The target is a bacterial NIPSNAP domain-containing protein: MRDMSPLRERYLGDSLPIRLGGLAANLRRIRSFAVHESGGEAVVSLIEECKYFIEWTASEAPIDTAAQLVDLQVQLARWQHNWARIWSDPIGRQRLAEHSLAWSDRVLGLSGLLPSQDLQGNRPQTT

The starting binder is a 64-residue minibinder: SEEEERAKEIVERLFKKKPKEFLLTEFIEEEIKSTPDPQDTLALLAKIVNKAGRGGKFKDDDDV

Backbone model:
Amino acid sequence: MRDMSPLRERYLGDSLPIRLGGLAANLRRIRSFAVHESGGEAVVSLIEECKYFIEWTASEAPIDTAAQLVDLQVQLARWQHNWARIWSDPIGRQRLAEHSLAWSDRVLGLSGLLPSQDLQGNRPQTT
Amino acid sequence: SEEEERAKEIVERLFKKKPKEFLLTEFIEEEIKSTPDPQDTLALLAKIVNKAGRGGKFKDDDDV
């Protein structure tokens, strides 16, 4: 039950931008494994890890980011719920890989870690 | 957009009541299992918020 406690402590020790960067990295790793039929166990593990990262961070994020993280949490849960069907279907695996990469880019953009943050991380539409 | 604003309202209400053991993941999993479909994200989140508020509302001890 609390075997995730060391990971949680380390994750929460990082700033919000770095935590979101770590989430984005895991989402990219999901895509990398999902393009191989043999990568299913890794994808399942990474999905679970991403769900924990979101669980630990979403309520601390600005509301625009939090809403995106909750939307991602729903997607991850849908993948888990439908896992056997998705993974047995090559189209399903490809779709999961594509969505995971798209989420990775979106989360990375929300993080503010990119070198051109004025143009990518925090769009000038803030008021 | 109205959908984006509605999503933010739902998320704000979801996190307003944040007990130590609030597990967003478990609420989402329960709604996915009990919603035969379609799995519209906004509708699912609204149901989660409504269940959390209703449980506290019927038991005023849990009221915010």

The site lies on target helices. Ala66, Ala67, Val70 and Val74 form a nonpolar strip, with Lys51, Tyr52 and Glu55 nearby, Ile63 and Asp64 at one end, and Arg78 and His81 at the other. All structures and effects described here come from computation, not experiment. Each mutant is compared with the parent sequence, the best design up to that point.

Q: Binder Ala7, in helix 1, has no steady target contact. Which way does predicted affinity move with A7F?

A: Upward, and the change is kept. Phe7 rests against target Ala67 and Asp71, probably filling a gap that a methyl group cannot span.

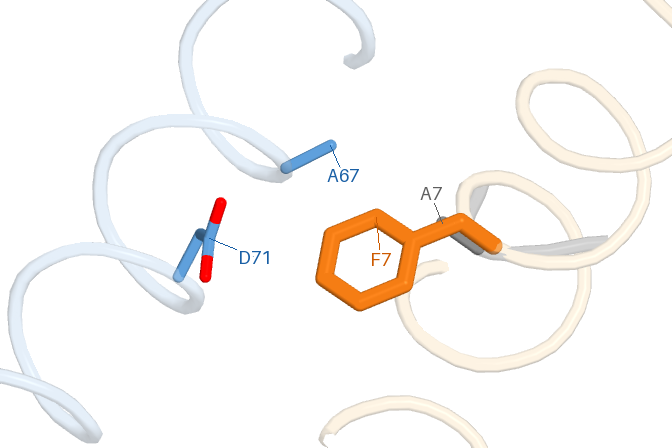
A7F beside target Ala67 and Asp71, with the old side chain gray, the new one orange and target residues blue. Dashes in these pictures mark polar contacts in a single prediction; the discussion ignores those that don't recur across predictions.

Q: Binder Phe7 touches target Ala67 and Asp71, loop residue Leu23 touches target Glu55, and Thr25 in helix 2 hydrogen-bonds to target Glu55 and Gln73. Would F7K/L23V/T25E strengthen the grip?

A: No, the predicted grip is far weaker, and the binder cannot be placed reliably. Lost ring packing or repulsion between binder Glu25 and target Glu55 could contribute.

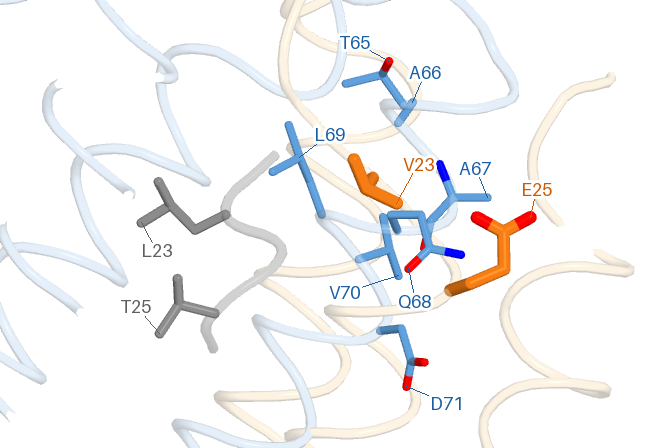
T25E and L23V overlaid on the parent pose, with target residues Thr65 through Asp71.

Q: Binder Phe15, in helix 1, lies against target Ala58, Ser59 and Val70. What does F15L do to binding?

A: It greatly enhances predicted binding and joins the parent sequence. Leu15 keeps the same partners. Binder Thr25 gains packing with target Tyr52 but loses its side-chain hydrogen bonds, and binder Lys33 reaches target His81. The smaller leucine may let the helices settle more comfortably.

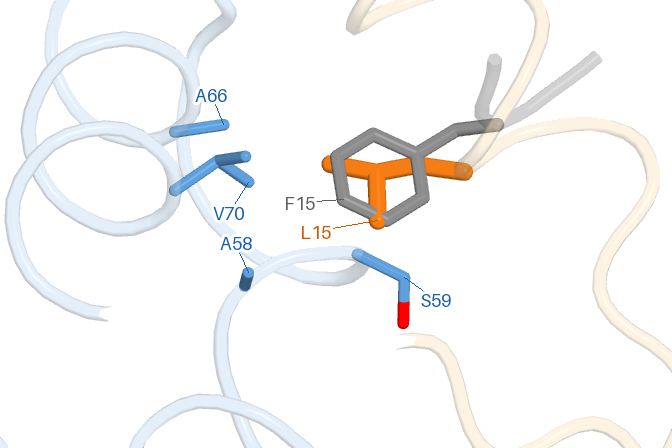
F15L with target Ala58, Ser59, Ala66 and Val70.

Q: Binder Glu29, in helix 2, packs and forms a salt bridge with target Lys51, near target Glu48. Could E29D tighten the hold?

A: No, the modelled hold is looser. Asp29 keeps the bridge but not the packing, and other contacts disappear, including binder Thr25 with target Tyr52. Glutamate's extra methylene seems to matter.

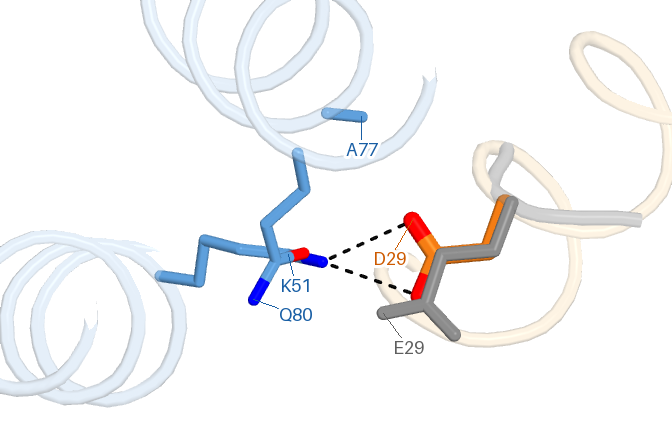
E29D with target Lys51, Ala77 and Gln80.

Q: Binder loop residue Lys18 pairs with target Glu55, which also hydrogen-bonds to the backbone of binder Leu24 and Thr25. Is K18L/L24M/T25D a gain, a loss or neutral?

A: A predicted loss. The binder shifts position, Met24 and Asp25 make no steady contact, and Leu18 only grazes target Val74. Placing an acid near target Glu55 is one possible cause.

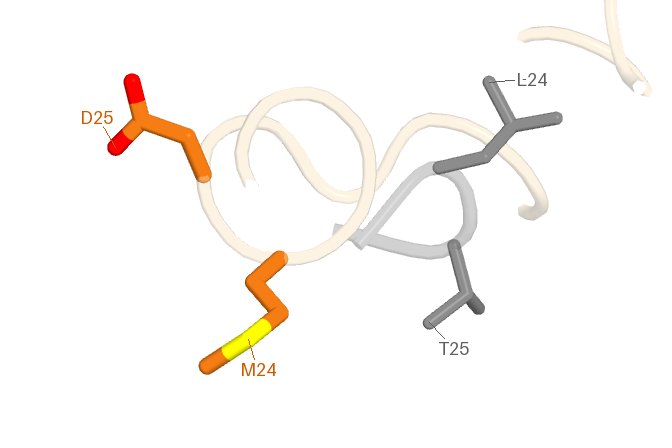
T25D and L24M, with the parent binder overlaid on the mutant's pose.

Q: Binder Glu12 (helix 1) brushes target Ile63, binder Glu26 (helix 2) brushes target Tyr52, and the binder's loop residue Pro19 has no steady partner. Where does affinity go with E12D/P19G/E26D?

A: Downward, by prediction. Asp12 packs against target Ile63, while Gly19 and Asp26 lack steady contacts. The cost may be indirect, since binder Thr25 and Lys33 lose their packing with target Tyr52 and His81.

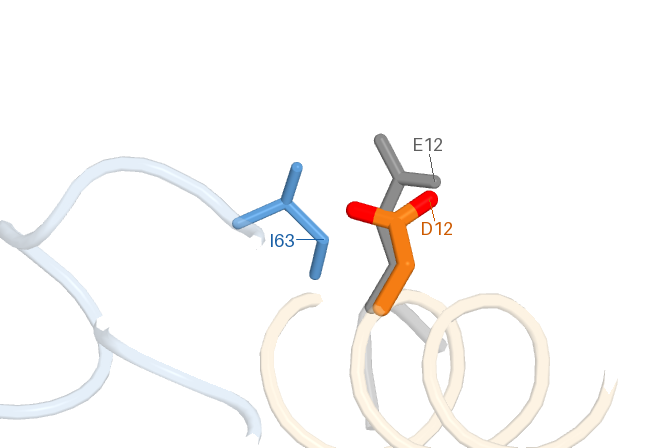
E12D with target Ile63.

Q: Binder Glu29 leans on target Lys51, while binder Pro38, in a loop, makes no lasting contact. Would E29D/P38E strengthen the grip?

A: No, it weakens the computed grip. Glu38 adds a backbone hydrogen bond to target Arg78, but packing with target Lys51 and Tyr52 is lost, as with E29D alone. The new bond apparently cannot compensate.

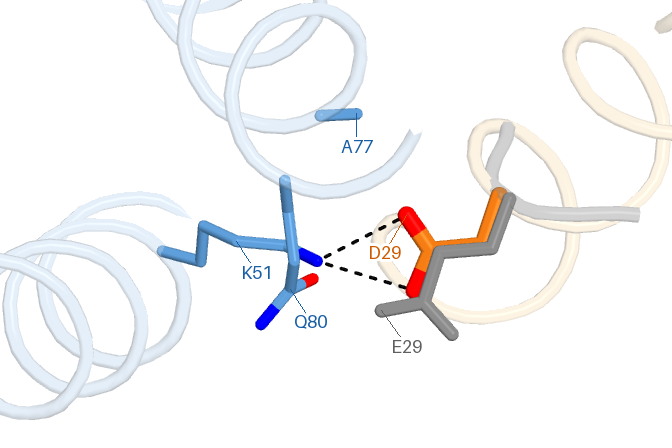
E29D near target Lys51, Ala77 and Gln80.

Q: Binder Lys18 forms a salt bridge with target Glu55, and binder Phe27, in helix 2, has no steady target contact. How does K18L/F27L affect binding?

A: It enhances predicted binding, and both changes carry forward. Neither leucine steadily touches the target, so the contacts do not explain the gain.

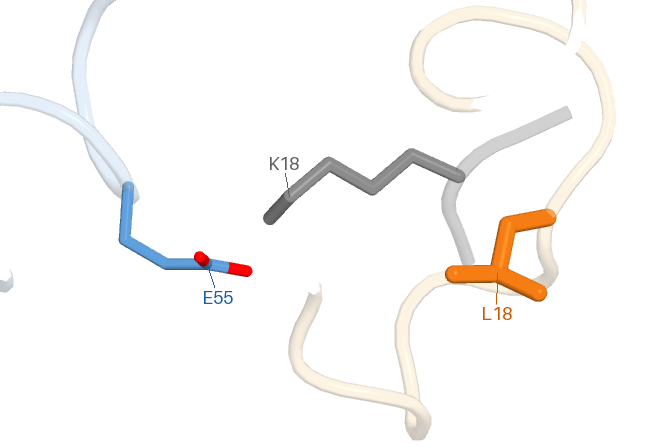
K18L with target Glu55.

Q: Binder Glu12 grazes target Ile63, and binder Glu29 lies along target Lys51. Could E12D/E29D give a tighter hold?

A: No, a looser hold is expected. Asp12 still grazes its neighbour and Asp29 keeps the salt bridge, but binder Thr25 stops packing against target Tyr52 and Gln73. The shorter side chain at 29 is again the likely cause.

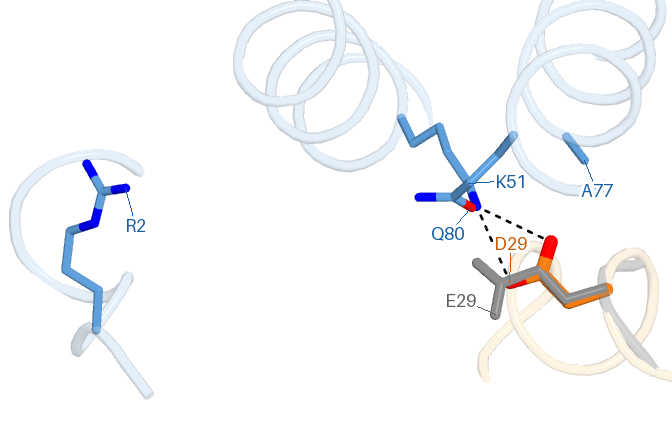
E29D with target Arg2, Lys51, Ala77 and Gln80.

Q: Binder Val49, in helix 3, has no regular target partner. Should V49K be labelled gain, loss or neutral?

A: Neutral in the prediction, so the parent sequence stays. Lys49 also lacks a target partner, which probably explains the tolerance.

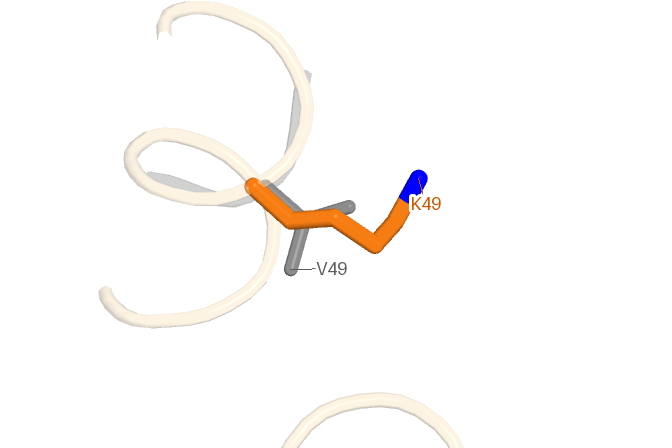
V49K on the binder.

Q: Binder Glu12 and Glu26 skim target Ile63 and Tyr52 respectively, and binder loop residue Lys20 makes no steady contact. Which direction does affinity take with E12D/K20P/E26D?

A: Predicted affinity stays about level, and the mutant is set aside. Asp12 packs against target Ile63, Pro20 stays clear, and Asp26 still skims target Tyr52. Binder Thr25 loses packing with target Gln73, seemingly at little net cost.

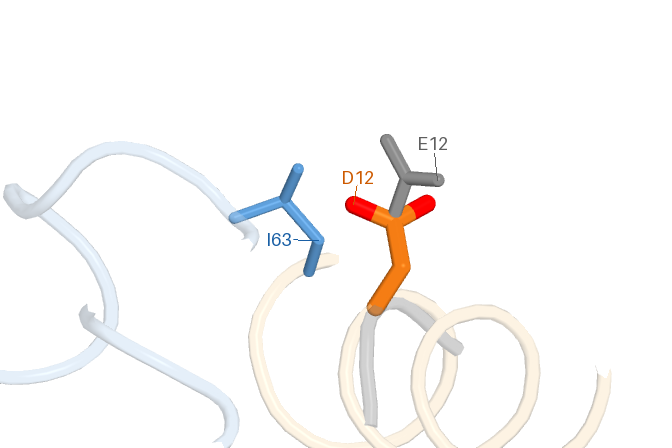
E12D beside target Ile63.

Q: Binder Glu26 lightly touches target Tyr52. Would E26D alone strengthen the grip?

A: No, computed binding stays roughly where it was, and the change is not kept. Asp26 retains the light touch. Binder Glu29 loses its salt bridge to target Lys51 but also its closeness to the like-charged target Glu48, effects that may cancel.

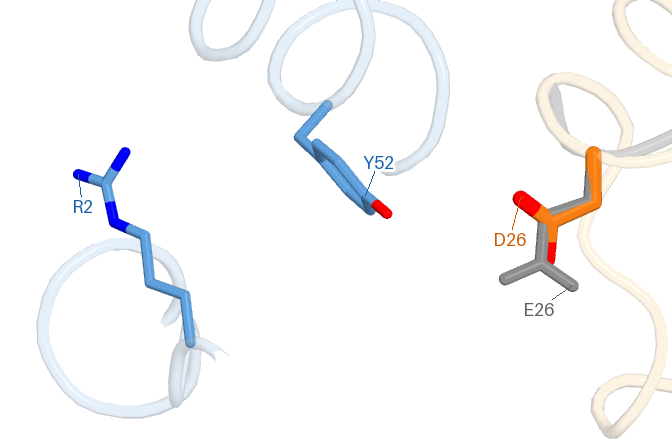
E26D with target Arg2 and Tyr52.

Q: Binder Thr41, in helix 3, rests on target Val74, while binder Glu12 and Glu29 meet target Ile63 and Lys51. What does E12D/E29D/T41P do to binding?

A: It impairs predicted binding. All three new residues keep those partners, but Asp29 offers only the salt bridge, and binder Thr25 loses packing with target Tyr52 and Gln73. E29D could account for this without any harm from proline.

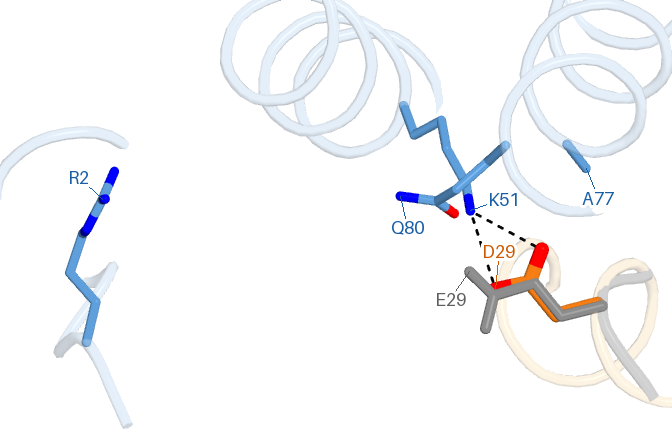
E29D near target Arg2, Lys51, Ala77 and Gln80.

Q: Binder Thr25 nestles among target Lys51, Tyr52 and Gln73, and binder Glu29 pairs with that lysine. Could T25L/E29D tighten the hold?

A: No, the predicted hold is far looser. The binder sits differently, and neither new residue keeps a steady contact. Leucine may be too bulky here, compounding the cost of E29D.

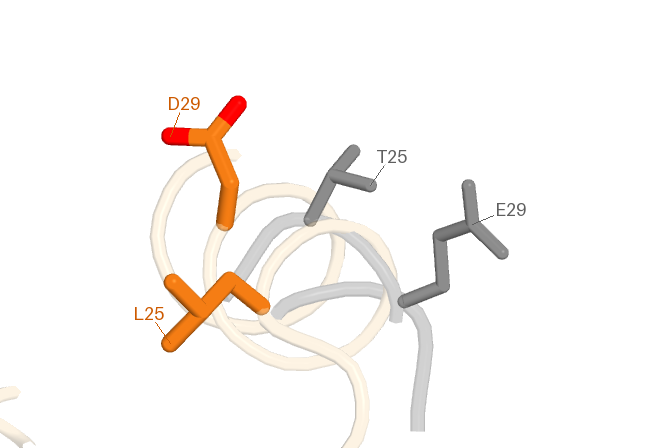
T25L and E29D, with the parent binder overlaid on the mutant's pose.

Q: The binder's loop residues Pro19 and Pro38 and its helix 3 residue Gly55 all lack steady target contacts. Is P19G/P38E/G55A a gain, a loss or neutral?

A: A predicted gain, and this becomes the parent sequence. Only Glu38 engages, through a backbone hydrogen bond to target Arg78. Alanine may also steady helix 3, but no single change can take the credit.

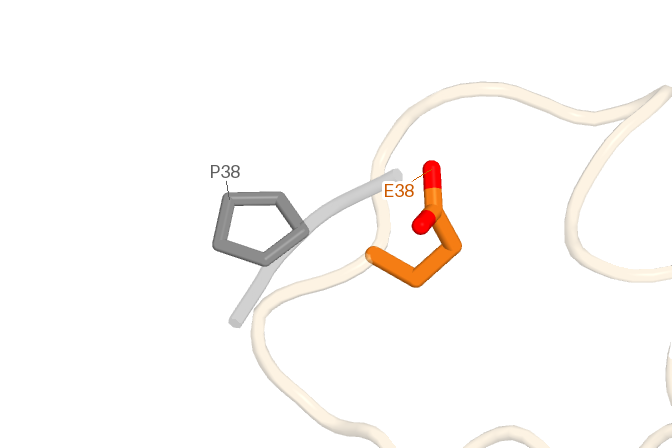
P38E on the binder.

Q: Binder Glu29 pairs with target Lys51, and binder Ile32, also in helix 2, contacts target Ala77, Arg78 and His81. Which way does affinity move with E29K/I32V?

A: Sharply downward in the prediction. The pose changes, leaving both new residues without steady partners. Binder Lys29 probably repels target Lys51 and valine offers less nonpolar surface, though the two effects cannot be separated.

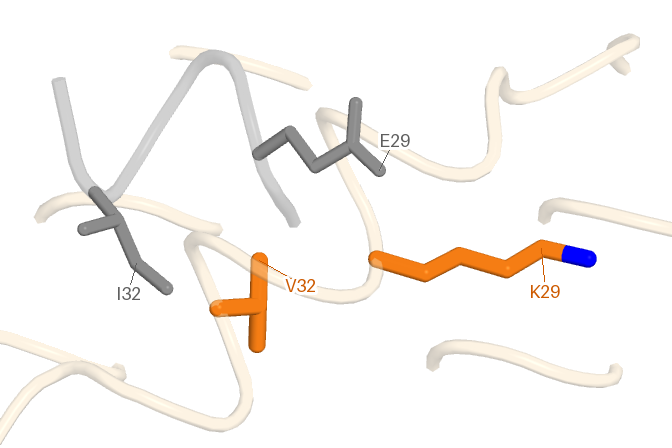
I32V and E29K, with the parent binder overlaid on the mutant's pose.

The best design carries A7F/F15L/K18L/P19G/F27L/P38E/G55A. Its interface is modelled with confidence, and it is predicted to bind far better than the starting binder.

Its sequence is: SEEEERFKEIVERLLKKLGKEFLLTELIEEEIKSTPDEQDTLALLAKIVNKAGRAGKFKDDDDV

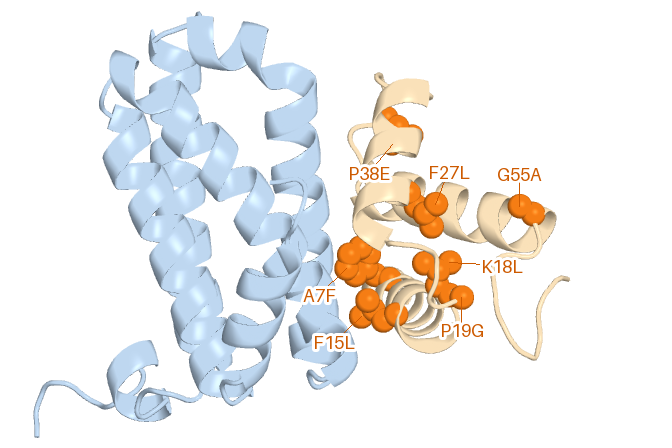
The final complex, with the target pale blue, the binder pale orange and side chains that differ from the start as orange spheres.

For this target, the predictions favor nonpolar cover over the strip from Ala66 to Val74, supplied by binder Phe7, Val11, Leu15, Leu24, Ile28, Leu44 and Leu45. Size must suit the position: phenylalanine beats alanine at 7, yet leucine beats phenylalanine at 15.

Around that strip, the favored designs hydrogen-bond to target Glu55 through the backbone of binder Leu24 and Thr25. They keep a compact threonine at 25 against target Tyr52, a full-length glutamate at 29 along target Lys51, and isoleucine at 32 against target Ala77, Arg78 and His81. A backbone bond from binder position 38 to target Arg78 may help too.

The predictions argue most clearly against aspartate at binder position 29. Lysine there, and acidic or bulkier residues at 25, also look unfavorable, although that evidence comes only from mutants with several changes.